# Designing a minibinder against a Brachyspira DUF4435 domain-containing protein

Target sequence: MRIIVEGDSDKKFLECYLKYLNITNYTKIVAIGGKNNIINHIELKKEDFIIIFDADDDYNKSKINIENQLDKLNIKNDKIFLFPNNKDNGDLETLIEKIAIHKEVIHCYDNYTICIDSLINKIPNLKHQAKKSKVFAYMSGFGFKNNIKAEEFDLTPYADFDNIYLNDLKEFLLNIFK

Starting binder sequence: GVRLVSETPNIVRYEVDTPDQFEAGDEAVEALARRLGITPDEVYDLYDVSVAERKPGKLVIQLKKDN

Predicted starting complex, target first:
Amino acid sequence: MRIIVEGDSDKKFLECYLKYLNITNYTKIVAIGGKNNIINHIELKKEDFIIIFDADDDYNKSKINIENQLDKLNIKNDKIFLFPNNKDNGDLETLIEKIAIHKEVIHCYDNYTICIDSLINKIPNLKHQAKKSKVFAYMSGFGFKNNIKAEEFDLTPYADFDNIYLNDLKEFLLNIFK
Amino acid sequence: GVRLVSETPNIVRYEVDTPDQFEAGDEAVEALARRLGITPDEVYDLYDVSVAERKPGKLVIQLKKDN
């Protein structure tokens, strides 16, 4: 069973969360580099898979976009979860903000973003922060880097993995891997 | 036909003479497997395999080392 996600932050979060749930019977987590890149992935016919993406601004539109890409590949798969909770608009950042133990770190990042936003029109070539940069900043503040292996890091001191806001994701994962 | 078109330590790209992305993916994986002396299944475990570019009658397949 492959787990298909949008990006590296999603992959790192799930590596920690699956370890916490004692779920080990998956092949790998594939970060495909964006919500429109399902159409480009070769591995979708290699074995069975699940999709964990963001709902973003419109849950239904995001789900339809996934289904349309799968239809173009002639692949049937209904194992789809959209962050934060498979019903509301939002993303992994929405989920992390709800479960973060050190919300003051999230607040520091929000202040940095506000500061950068005030400078966008004053400094040539300055850009808004990338999607998921808040999640990456939070995790990297506790020593998580790109290429760190799942066995080398643990988010449980910094994210409340028993939070009821995670129940929809937990039930989705336990139903798939049990 | 399958030919190597670029290589970095973490990313290898093959151009494959087919518009079918699943056939092209398998051909690129087999080429890398032969080069590395490992099985195609081992390549799929170690690398993320995707279409990097679409050309008339051809596909460029990217194999990115899984981190």

All structures and outcomes here are computed predictions rather than measurements.

## 1. F22L and D48L

How would binding shift if the binder took on F22L and D48L? It is predicted to weaken, so the starting design stays.

Phe22, in the binder's first helix, packs against the target's Ile42, Lys45 and Leu73, while the smaller leucine keeps only Lys45. On the binder's third strand, Leu48 touches the target's Val30 but gives up Asp48's salt bridge to Lys28. Either loss could be responsible.

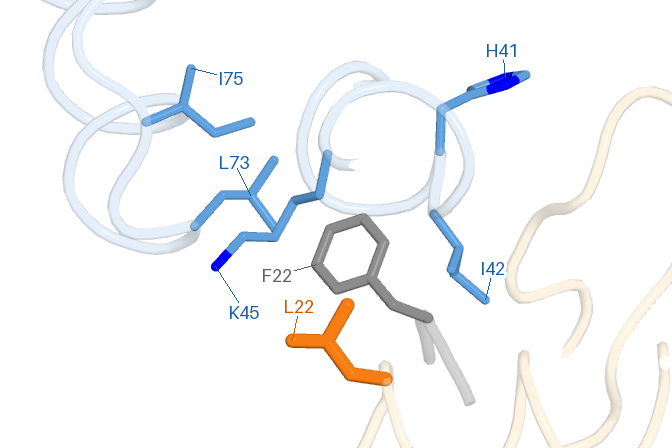
F22L near the target's Ile42, Lys45 and Leu73, with the old side chain gray, the new one orange and target residues blue. In every panel, a dashed line is a polar contact in that particular model; only those that persist from model to model count as bonds in the text.

## 2. R54E

Could R54E give the binder a tighter hold? No, a looser hold is predicted, and the change is dropped.

Arg54, on the third strand, hydrogen-bonds to the target's Asn40 and the backbone of Ile39. Glutamate is shorter and cannot donate such bonds, which may explain why the variant has no reliable placement.

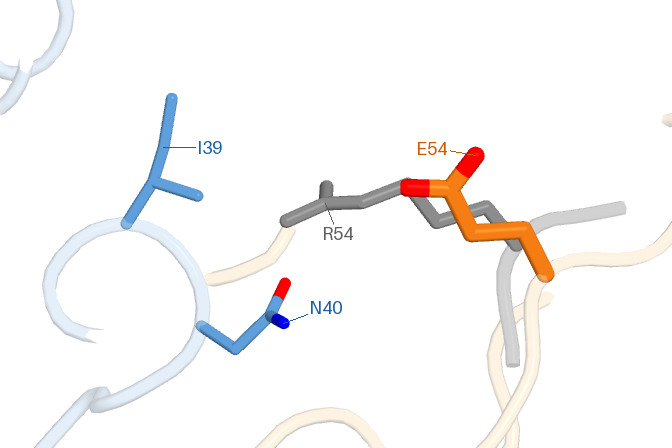
R54E beside the target's Ile39 and Asn40.

## 3. F22Y and V51H

If the binder carried F22Y and V51H, would binding get stronger? No, it is expected to weaken, so neither is kept.

Tyr22 adds a hydroxyl to a ring in largely nonpolar surroundings. His51 puts a larger, polar group where the binder's valine packs on the target's Asn40 and pairs with its backbone. The resulting pose is uncertain, and neither change can be singled out.

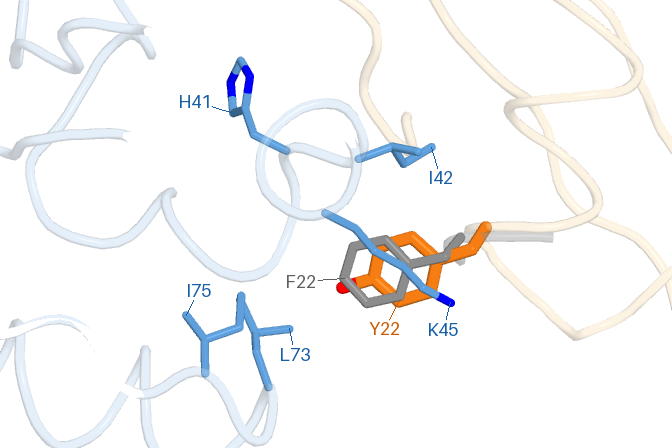
F22Y near the target's Ile42, Lys45 and Leu73.

## 4. G25I

What does G25I do to binding? It is predicted to erode it severely, and glycine stays.

Gly25, in the binder's first helix, only grazes the target's Ile42. With isoleucine, no dependable arrangement emerges, suggesting that there is too little room for a branched side chain.

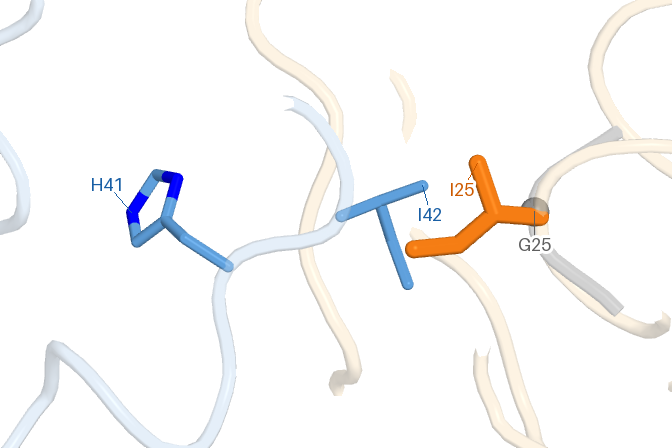
G25I near the target's His41 and Ile42, with the variant laid onto the earlier pose.

## 5. Q21M

What is the outcome of Q21M for complex formation? It is predicted to be favored, making this the best design so far.

Gln21, in the first helix, touches the target's Ile42 and hydrogen-bonds to the backbone of Ile39. Methionine gives up that bond but lies against Ile39, Asn40, His41, Ile42 and Leu73. The binder's Ile61 also reaches the target's Ile42. Broad nonpolar packing appears to be worth more here than the polar link.

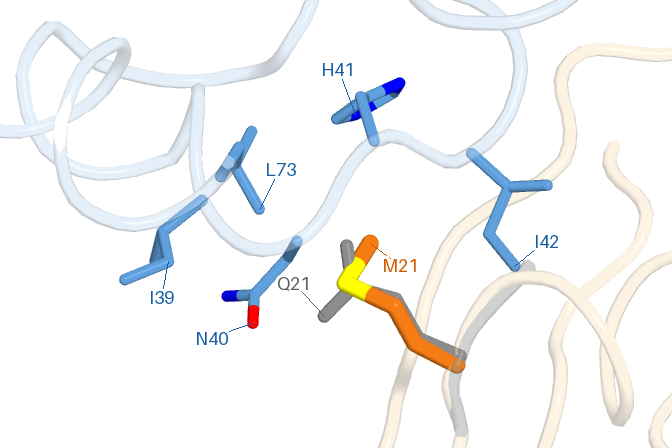
Q21M among the target's Ile39, Asn40, His41, Ile42 and Leu73.

## 6. V51F

How would binding shift with V51F? It would likely weaken sharply, so the Q21M design stands.

The binder's Val51 rests against the target's Asn40, and their backbones hydrogen-bond. With phenylalanine the model cannot place the binder convincingly. The ring may be too bulky to let the backbones meet.

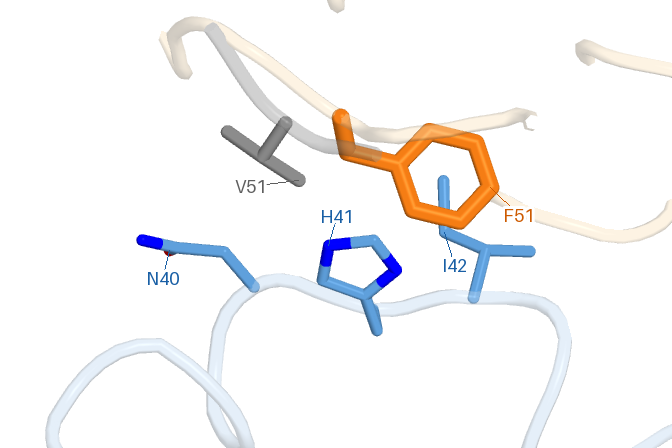
V51F near the target's Asn40, His41 and Ile42, with the variant laid onto the earlier pose.

## 7. Y44H

Could Y44H tighten the binder's hold? No, the modelled hold is looser, and tyrosine is retained.

Tyr44, in the second helix, packs against the target's Ile42 and Lys46 while its backbone bonds to Arg2 and Lys28. Histidine adds a hydrogen bond to Glu43 but loses Ile42, and the salt bridge from the binder's Asp45 to the target's Arg2 disappears. The new bond apparently does not repay these losses.

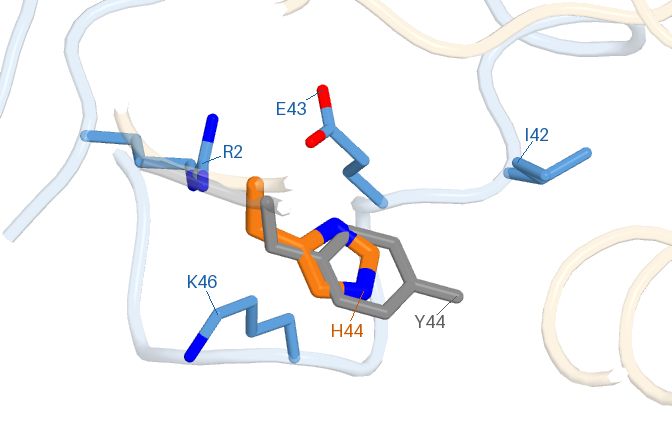
Y44H near the target's Arg2, Ile42, Glu43 and Lys46.

## 8. D66S

If the binder carried D66S, would binding get stronger? Yes, it is predicted to, and this becomes the best design so far.

Asp66, in a loop at the binder's end, forms a salt bridge with the target's Lys11. Serine hydrogen-bonds to Lys28 instead. A small neutral group may fit more easily, though the contacts alone do not explain the gain.

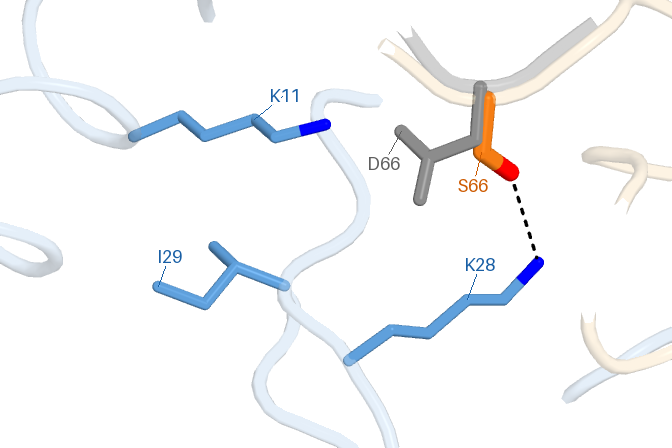
D66S near the target's Lys11 and Lys28.

## 9. R54E and S66Y

What do R54E and S66Y together do to binding? They are predicted to erode it heavily, and both are discarded.

The changes replace the binder's Arg54, which bonds to the target's Asn40, and Ser66, which bonds to Lys28. No trustworthy pose results. R54E was already unfavorable alone, so the tyrosine's share is unclear.

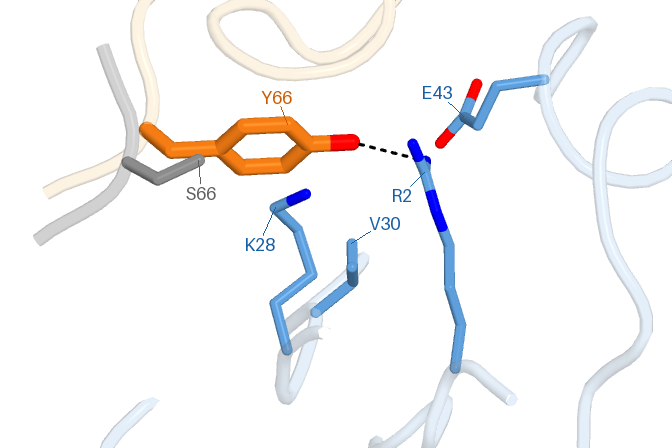
S66Y near the target's Arg2, Lys28, Val30 and Glu43.

## 10. V49Y

What is the outcome of V49Y for complex formation? It is predicted to be strongly disfavored, so valine stays.

Val49, on the binder's third strand, packs on the target's Ile42 and makes backbone hydrogen bonds with Ile42 and Glu43. The variant docks differently, with Tyr49 bonding to the backbone of the target's Ala31 and touching Ile32 and His41. The large ring probably cannot fit the original arrangement.

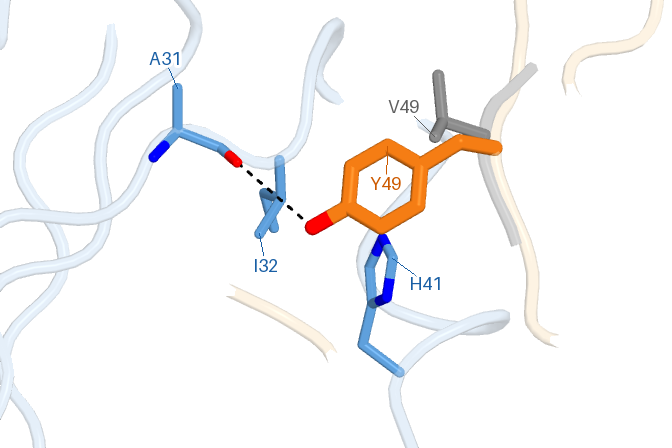
V49Y near the target's Ala31, Ile32 and His41, with the old binder laid onto the new pose.

## 11. F22W

How would binding shift if the binder took on F22W? It would probably strengthen, and the variant becomes the best design so far.

Tryptophan keeps phenylalanine's contacts with the target's Ile42, Lys45 and Leu73 and extends to Ile75. The binder's Val51 also settles against the target's Asn40 and Ile42. The broader ring seems to cover this patch more fully, consistent with the smaller Leu22 losing contacts earlier.

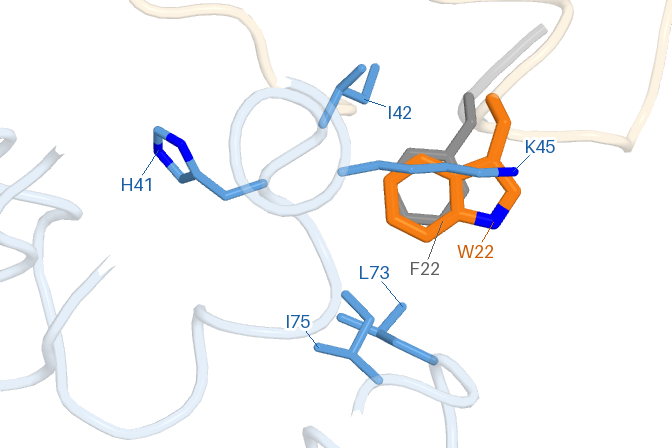
F22W among the target's Ile42, Lys45, Leu73 and Ile75.

## 12. N10R and E23K

Could N10R and E23K give a tighter hold? Yes, a tighter hold is predicted, and both join the best design so far.

Neither binder position, 10 in a loop or 23 in the first helix, touches the target consistently before or after. Elsewhere, the binder's Tyr44 gains packing on the target's Glu43, and Ser66's backbone bonds to Lys11. The effect may be indirect, perhaps through added positive charge, and cannot be assigned to either change.

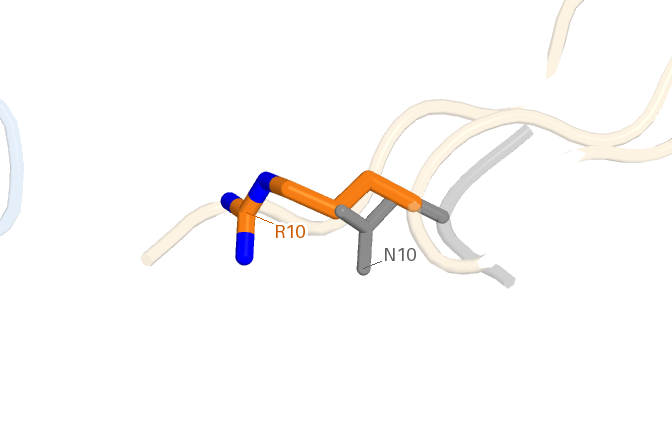
N10R, with no target residue close enough to be drawn.

## 13. Y44K

If the binder carried Y44K, would binding get stronger? No, it is expected to weaken greatly, so the change is rejected.

Lysine keeps the backbone bonds to the target's Arg2 and Lys28 but loses tyrosine's packing on Glu43 and Lys46. It also brings a positive charge close to Lys46. As with histidine, the binder's Asp45 loses its salt bridge to Arg2, suggesting that tyrosine helps position this helix.

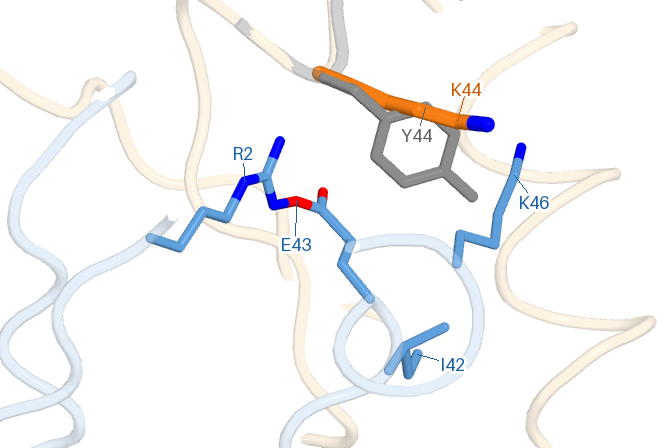
Y44K near the target's Arg2, Glu43 and Lys46.

## 14. G25S

What does G25S do to binding? It is predicted to erode it substantially, and glycine is kept.

Serine packs against the target's Ile42, which glycine hardly reaches. However, the binder's Met21 loses the target's Leu73, Tyr44 loses Glu43, and Val51 loses Ile42. Together with G25I, this suggests that even a small side chain wedges the surfaces apart.

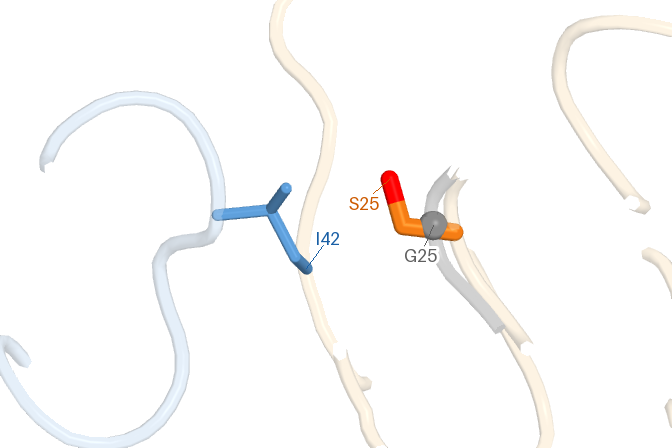
G25S beside the target's Ile42.

## 15. D48E

What is the outcome of D48E for complex formation? It is predicted to be markedly disfavored, so aspartate remains.

Glutamate still touches the target's Val30 and avoids the like charge of Glu43, but it loses the salt bridge to Lys28. The binder's Asp45 and Ser66 also lose their links to the target's Arg2 and Lys11. The charge is unchanged, so side-chain length appears to matter.

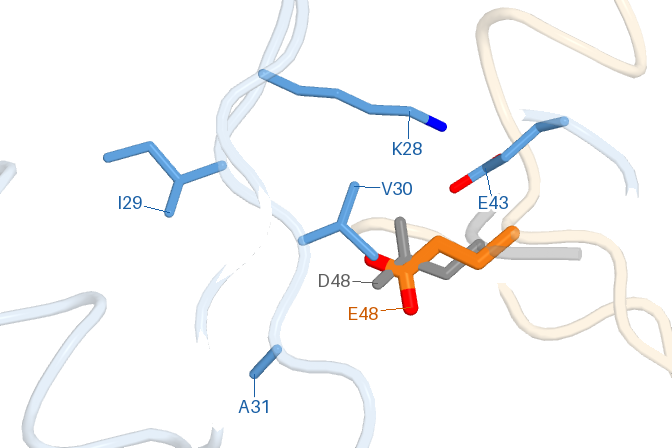
D48E near the target's Lys28, Val30 and Glu43.

## What this target wants from a binder

The best design overall carries N10R, Q21M, F22W, E23K and D66S. It is predicted to bind far better than the starting design, with a confidently modelled interface.

Final binder sequence: GVRLVSETPRIVRYEVDTPDMWKAGDEAVEALARRLGITPDEVYDLYDVSVAERKPGKLVIQLKKSN

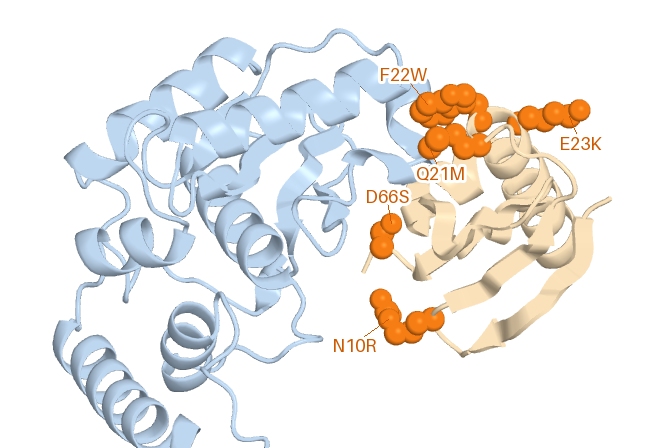
The final complex, with the target pale blue, the binder pale orange and side chains that differ from the start as orange spheres.

The predictions favor nonpolar coverage around the target's Ile42, Leu73 and Ile75, supplied by a flexible methionine at binder position 21 and a broad tryptophan at 22. Nearby, they favor compact residues: glycine at 25, and valines at 49 and 51, whose backbones pair with the target's Ile42 and Asn40.

Around this core, the favored binder has Tyr44 lying against the target's Glu43 and Lys46, and Arg54 donating a hydrogen bond to Asn40. Its Asp26, Asp45 and Asp48 meet the target's Lys46, Arg2 and Lys28, respectively. Serine is preferred to aspartate at binder position 66, and Arg10 and Lys23 are favored as a pair, for unclear reasons.

The predictions argue against adding a side chain at binder position 25, placing large rings at 49 or 51, replacing Tyr44 with histidine or lysine, lengthening Asp48, or reversing the charge at 54.